# Fitting a minibinder to a WG repeat-containing protein

The site on this WG repeat-containing protein from a Bacteroidales bacterium mixes two kinds of chemistry. Exposed hydrophobic side chains lie along its strands, interspersed with charged groups and bordered by loops. A binder has to cover the greasy patches while leaving each nearby charge either a partner or access to water.

Target sequence: MKNLTLFQNPTTYKFGFKDEEGNVVIDAVYDSCMEFSEGLAACSVDAKWGFIDESGKRVIAFDYFRVGSFRHGVAAINRNNSWGYIDRDGKYVIKPVYSLANDFRRDGDGNINAIVAKPDGCEMREYVIDGDGKVIDKL

Starting 77-residue minibinder: SNITRIEFSLKRFIRIDKESGQLVLGPLLYQEVLVDKPNLTIKEAKEYVAKGREIAKKIKKELGLPDDSAILVNVIN

Every structure here, and every gain, loss or lack of change, is a computational estimate rather than a measurement. Residues numbered up to 77 are the binder's, and all those cited from 80 upward are the target's.

At the start, the binder's first helix lays Ile42 against Val128 and Asp137, and Ala45, Lys46 and Val49 against Leu139. Lys46 also forms a salt bridge with Asp137. The preceding loop hydrogen-bonds through its backbone to Arg105 and Gly108, while Leu72, on the third strand, rests on Leu100, Met124 and Glu126. Each variant is compared with the parent, the best design up to that point.

## The helix facing Leu139

Ile42→Ala + Ala45→Ser is expected to hurt. The variant has no reliable docked position, so its contacts cannot be read. Alanine removes most of the side chain that covered Val128, and serine brings a hydroxyl beside Leu139. Either could weaken the hydrophobic face, and the parent stays.

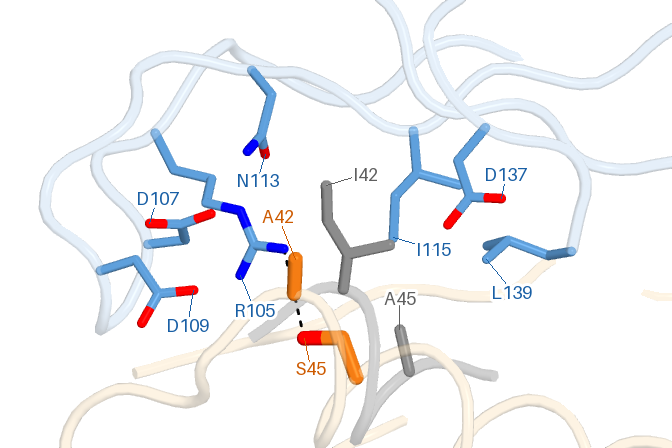
Ile42→Ala + Ala45→Ser near the target's Ile115, Asp137 and Leu139, with old side chains gray, new ones orange and target residues blue. Only one of the repeated predictions is pictured each time, with dashes for its possible hydrogen bonds; the text follows the consensus of the predictions, so the two can differ.

Ile14→Arg + Ala45→Ile is expected to help, and becomes the parent. Alanine reached only Leu139, whereas isoleucine also meets Ile115, plausibly filling spare room. Position 14, on the first strand, has no consistent target contact before or after, though its share cannot be separated. Leu40 gains a backbone hydrogen bond with Gly108, and Val73 replaces Leu72 against Glu126.

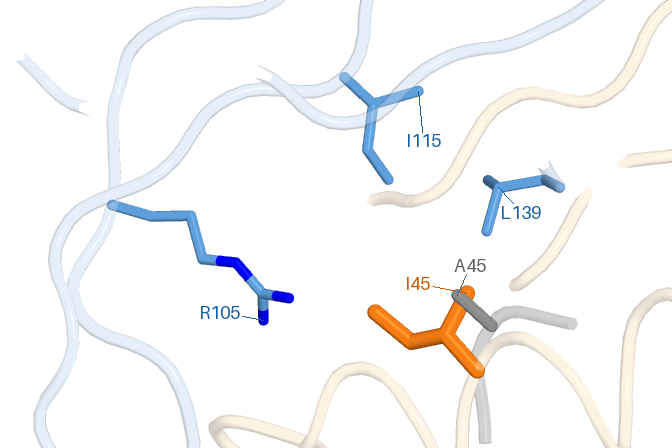
Ala45→Ile beside the target's Arg105, Ile115 and Leu139.

Ile45→Val + Arg53→Glu is expected to hurt, and its placement is uncertain. Valine has less reach toward Ile115 and Leu139. Further along the helix, the parent's Arg53 sits near the like-charged Arg125 but pairs with Glu126 and hydrogen-bonds to the Leu139 backbone. Glutamate could turn that pairing into repulsion.

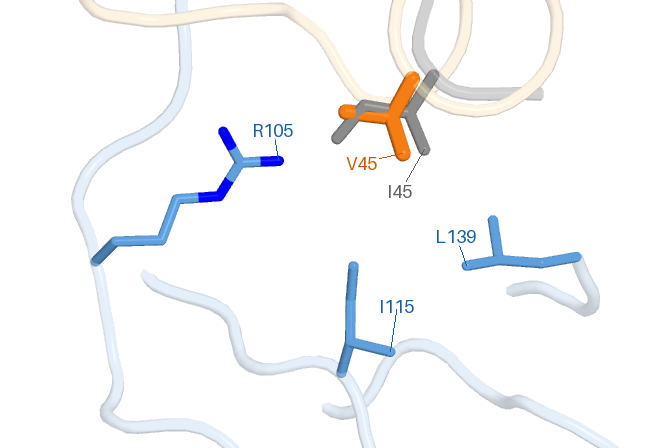
Ile45→Val with the target's Arg105, Ile115 and Leu139.

A large setback is expected from Lys46→Glu + Asn74→Met. No dependable complex emerges, but both mutations threaten polar contacts. Glutamate puts a negative charge where lysine paired with Asp137, and methionine cannot reproduce the hydrogen bond from the third strand's Asn74 to Asn102.

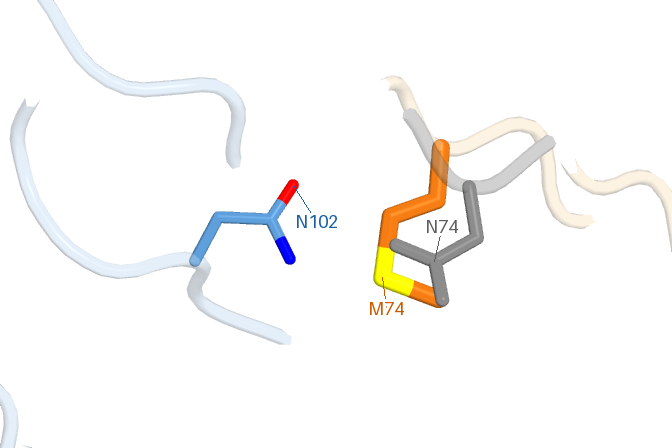
Asn74→Met near the target's Asn102, with the variant laid onto the parent's pose.

Ile45→Leu + Lys46→Pro is also expected to hurt, again without a trustworthy pose. Leucine keeps the hydrophobic character facing Ile115 and Leu139 but changes its shape. Proline gives up the Asp137 salt bridge and, lacking a backbone NH, may distort the helix.

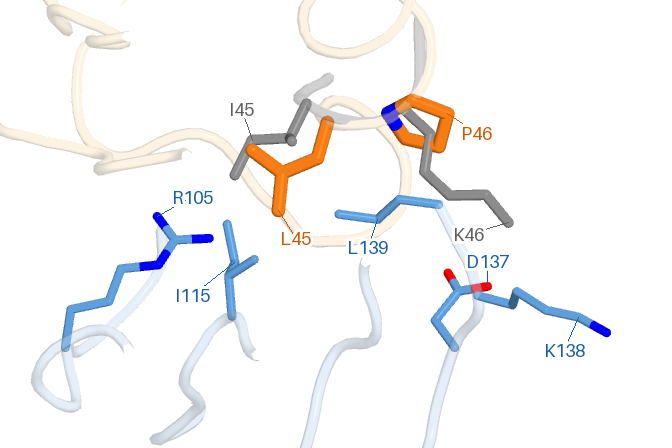
Ile45→Leu + Lys46→Pro beside the target's Ile115, Asp137 and Leu139.

## The loop and tail around Arg105

Thr41→Val + Asn77→Asp is expected to hurt badly, and the docking becomes unclear. In the parent, the loop's Thr41 lies against Gly108 and Asp109, while the terminal Asn77 only grazes Arg105. Valine resembles threonine in shape but lacks its hydroxyl, which may matter beside a polar loop or for capping the binder's helix.

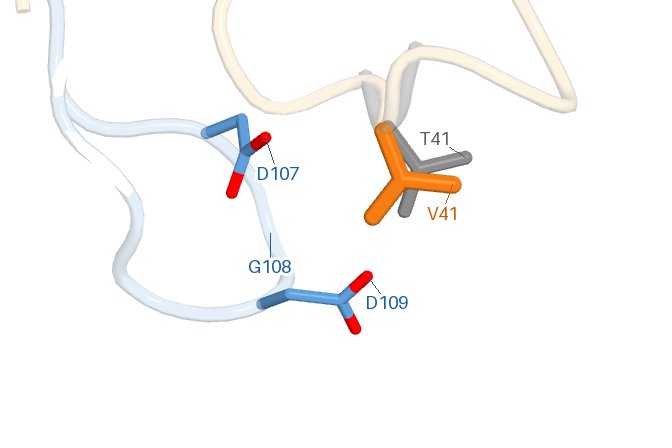
Thr41→Val next to the target's Asp107, Gly108 and Asp109.

With Leu40→Lys + Asn77→Ser, the change is again expected to hurt. Lys40 keeps the backbone bond to Gly108 but loses the one to Arg105, perhaps because the positive charges repel, and Ser77 makes no lasting contact. The binder shifts: Lys37 takes over at Arg105, Val49 meets Glu126 and Lys60 reaches the Cys122 backbone. Meanwhile Asn39 loses its bond to Gly108, Ile42 leaves Asp137 and Ile45 leaves Leu139.

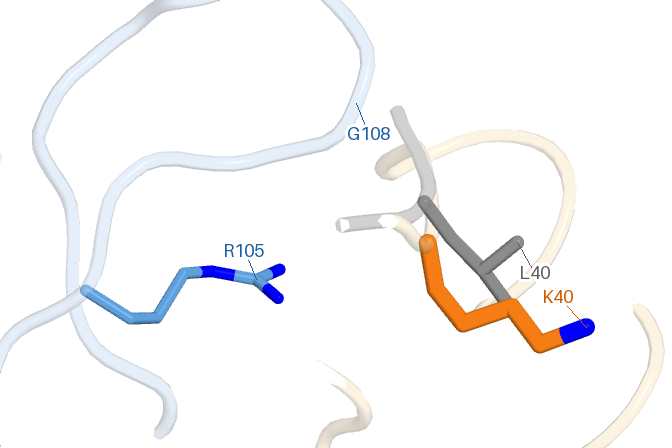
Leu40→Lys with the target's Arg105 and Gly108.

Phe8→Tyr + Asn77→Glu is expected to make little difference, so the parent is retained. Position 8, on the first strand, remains without a regular target contact. Glu77 turns a glancing touch into packing and a salt bridge with Arg105. An exposed ion pair at a chain end may barely repay its cost in lost hydration and mobility.

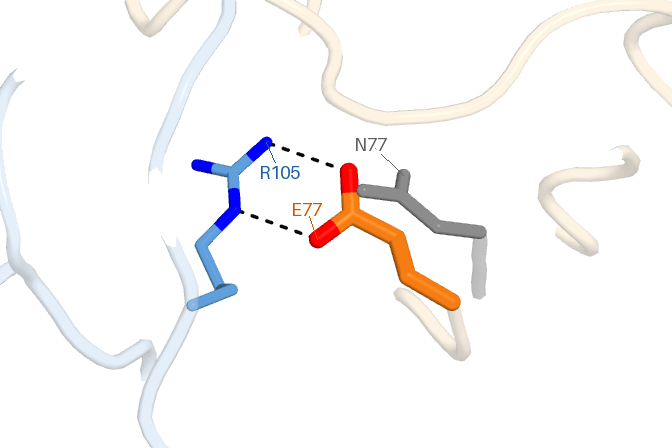
Asn77→Glu beside the target's Arg105.

## The helix and the neighboring strands

Ile42→Thr + Arg53→Leu is expected to hurt greatly and yields no credible pose. Threonine offers Val128 less hydrophobic surface, while leucine can neither pair with Glu126 nor hydrogen-bond to the Leu139 backbone. Either loss could be responsible.

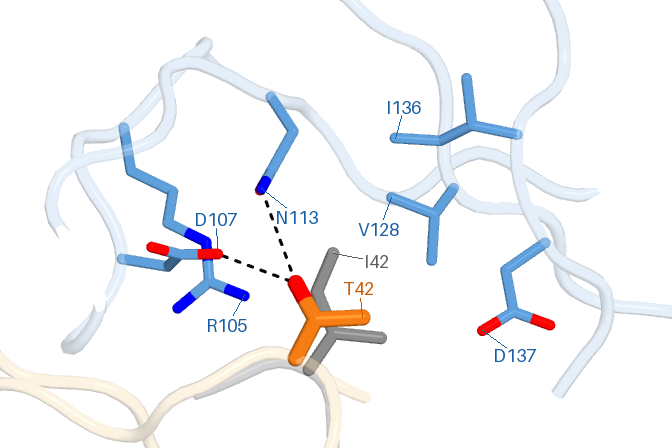
Ile42→Thr among the target's Val128, Ile136 and Asp137.

Gln31→Leu + Ile45→Asn is expected to help greatly, and both mutations enter the parent. Local contacts do not explain this. Position 31, on the second strand, has no steady partner on the target in either form, and Asn45 only brushes Arg105, Ile115 and Leu139.

Elsewhere, Phe13 now packs against Pro119 and Met124, and Arg15 against Cys122. Lys46 stops packing on Asp137 but keeps the salt bridge, while Val73 and Val75 lose their packing on Glu126 and Ile115, respectively. Better seating of the first strand may underlie the gain, but neither mutation can be credited alone.

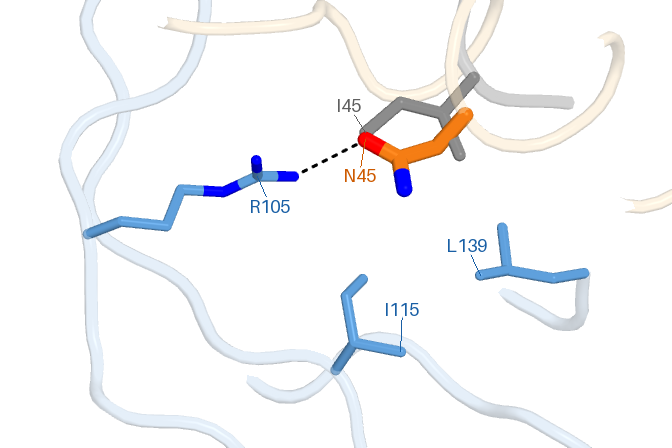
Ile45→Asn facing the target's Arg105, Ile115 and Leu139.

Ile42→Leu + Asn77→Glu is expected to hurt. Leu42 still covers Val128 but no longer touches Asp137, and Val49 comes off Leu139. Glu77 again pairs with Arg105, and Arg14 picks up contacts with Asn80 and Asn81. Since Glu77 appeared earlier in a neutral variant, suspicion falls on leucine's different branching, although the parent has since changed.

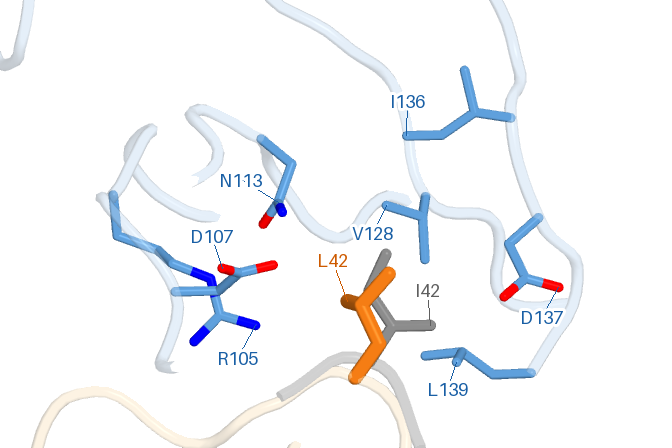
Ile42→Leu near the target's Val128, Asp137 and Leu139.

Asn39→Gln + Lys46→Phe + Leu72→Ile is expected to hurt severely, leaving the binder's position unresolved. Phenylalanine cannot keep the salt bridge to Asp137, and isoleucine may fit differently over Leu100, Met124 and Glu126. Glutamine could in principle preserve the backbone bond to Gly108, but the effects cannot be disentangled.

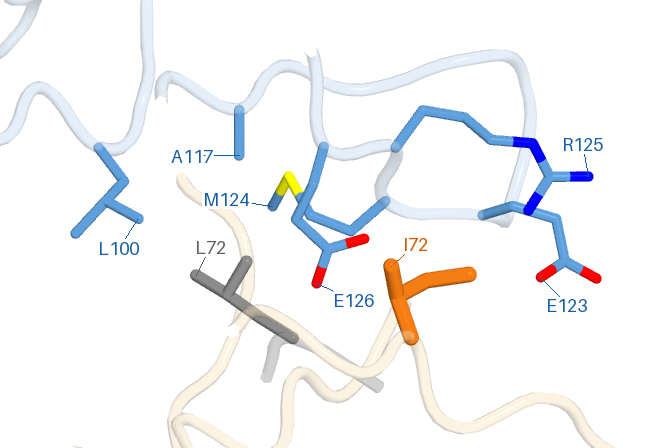
Leu72→Ile near the target's Leu100, Met124 and Glu126, with the variant overlaid on the parent's pose.

## The sheet over Met124 and the adjoining contacts

A heavy loss is expected for Tyr30→Val + Asn39→Asp + Ala70→Arg. On the second strand, Val30 gives up tyrosine's light touch on Leu100, while Asp39 keeps the backbone bond to Gly108. On the third strand, Ala70 touched only Glu123, and arginine adds Pro119, Cys122 and the Gly121 backbone.

However, Arg15 leaves Cys122, Arg53 switches from Glu126 to Glu123, and Val73 loses a backbone hydrogen bond to Glu126. The new contacts may be displacing more useful ones.

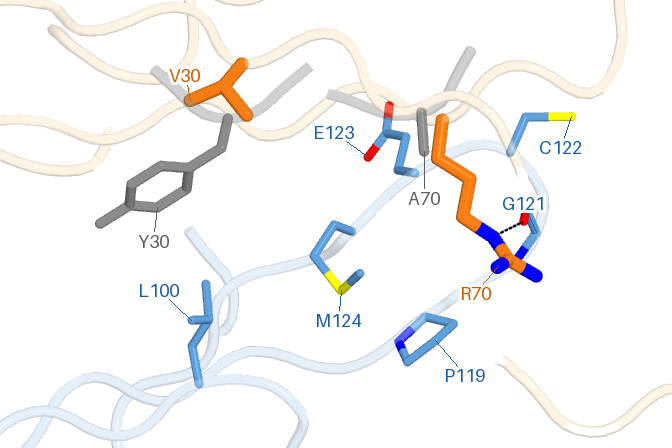
Ala70→Arg + Tyr30→Val with the target's Leu100, Pro119, Gly121, Cys122 and Glu123.

Leu28→Met + Ile42→Thr is expected to hurt substantially. Met28, on the second strand, touches Met124 as leucine did. Thr42 keeps Asp137 but loses Val128, and Leu72 slips off Leu100. Both variants carrying Thr42 fare very poorly, which suggests that Val128 needs hydrophobic cover.

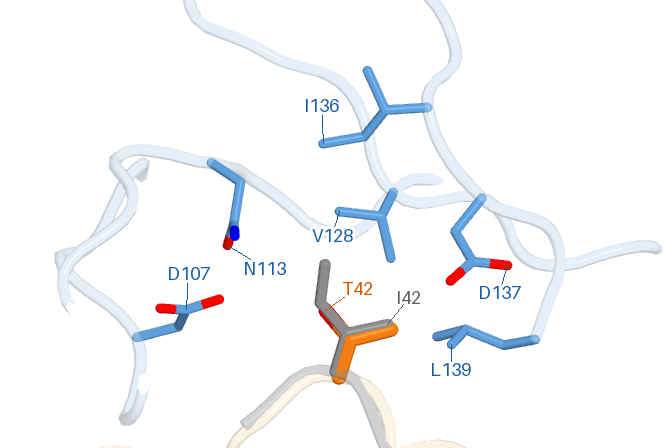
Ile42→Thr beside the target's Val128, Asp137 and Leu139.

Arg14→Tyr + Val49→Asn is expected to leave things about level and is not adopted. Arg14 skimmed Asn81 and Pro119, and tyrosine skims only Pro119. Asn49 trades valine's packing on Leu139 for faint contact with that residue and Glu126, suggesting that close packing here is dispensable.

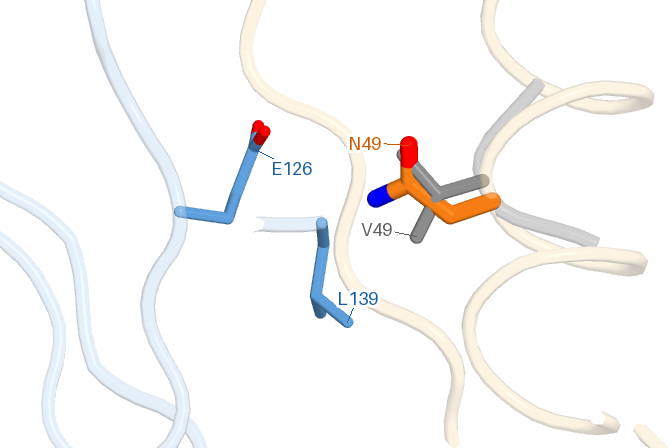
Val49→Asn near the target's Glu126 and Leu139.

Asn39→Gly + Asn45→Ile + Val49→Asn is expected to help, and all three are carried forward. Gly39 keeps the backbone bond to Gly108 and may let the loop bend more comfortably. Ile45 restores packing on Ile115 and Leu139, while Asn49 again makes only light contact. The restored packing is a plausible source of the gain, and hints that the earlier advance owed more to Leu31 than to Asn45, but no variant isolates either.

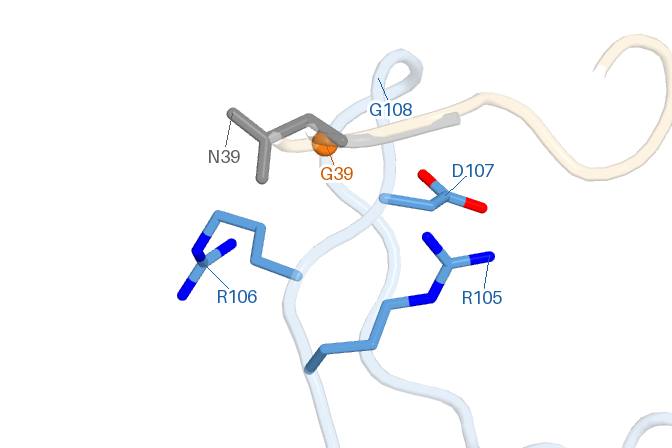
Asn39→Gly beside the target's Arg105, Arg106, Asp107 and Gly108.

Lys46→Gln + Leu72→Phe is expected to hurt. Glutamine replaces the salt bridge and the Leu139 packing with hydrogen bonds to Asp137 and the Lys138 backbone. Phe72 adds Ala117 to leucine's contacts, and Asp68 meets Cys122, but Ile45 loses Ile115 and Asn74 loses Leu100. The missing charge or the bulkier ring could be the cause.

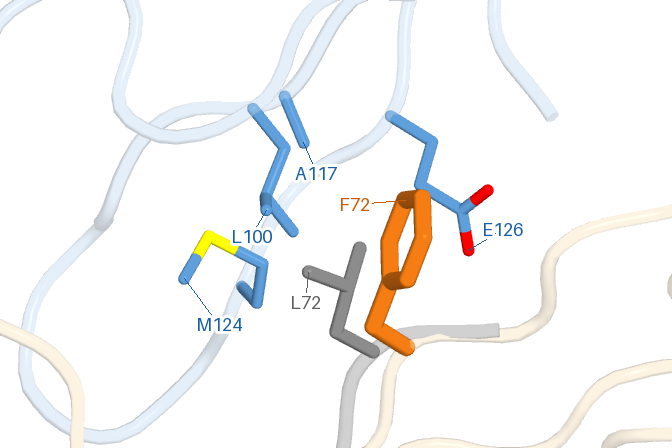
Leu72→Phe among the target's Leu100, Ala117, Met124 and Glu126.

Leu40→Met + Leu72→Ala is likewise expected to hurt. Met40 keeps the backbone bond to Arg105 and adds one to Gly108. Ala72 retains Met124 but cannot reach Leu100 or Glu126, and Asn74 also leaves Leu100. The exposed hydrophobic patch is the likelier explanation.

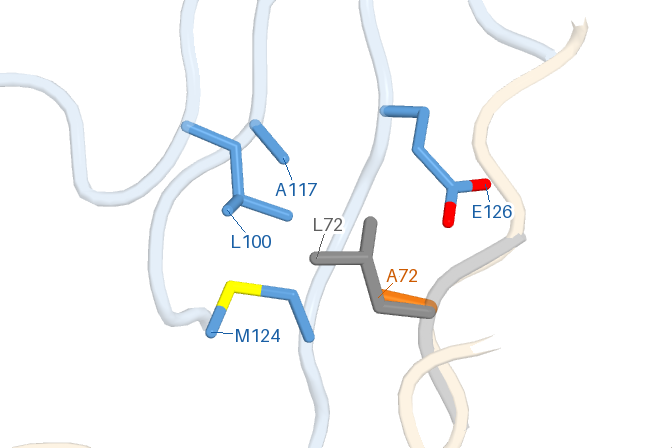
Leu72→Ala with the target's Leu100, Ala117, Met124 and Glu126.

## The interface as a whole

The best design carries Ile14→Arg + Gln31→Leu + Asn39→Gly + Ala45→Ile + Val49→Asn. It is expected to improve greatly on the start, and its interface is modelled with confidence.

Best design: SNITRIEFSLKRFRRIDKESGQLVLGPLLYLEVLVDKPGLTIKEIKEYNAKGREIAKKIKKELGLPDDSAILVNVIN

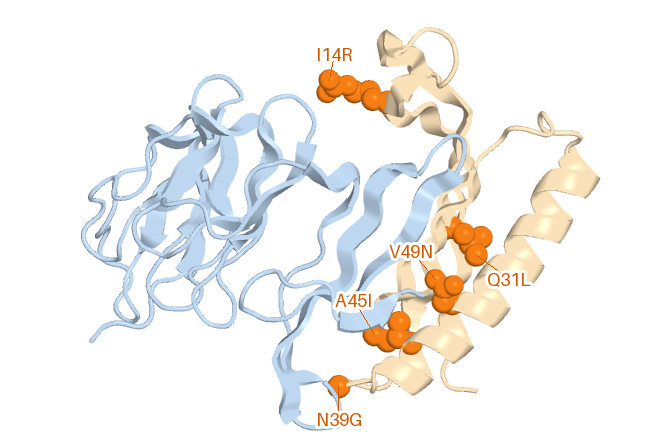
The whole complex, with the target pale blue, the binder pale orange and side chains that differ from the start as orange spheres.

Because mutations always come in combination, the preferences at single positions are inferences. The predictions favor two hydrophobic patches. On the helix, Ile42 covers Val128, and Ile45 spans Ile115 and Leu139, although asparagine is tolerated at 45. On the sheet, Leu72 covers Leu100 and Met124, supported by Phe13, Leu28 and Tyr30. Leu31 accompanies the largest gain without steadily touching the target.

Around these patches, the predictions favor positive side chains at 46 and 53 to meet Asp137 and Glu126, and asparagine at 74 to hydrogen-bond with Asn102. The loop at 39–41 should keep its backbone bonds to Gly108 and Arg105, with threonine at 41. Positions 14, 49 and 77 appear more forgiving.

The changes to avoid are shrinking or reshaping the side chains at 42 and 72, removing or reversing the charge at 46 or 53, and placing lysine at 40 near Arg105. Extra contacts bring no predicted benefit when they come at the expense of this core.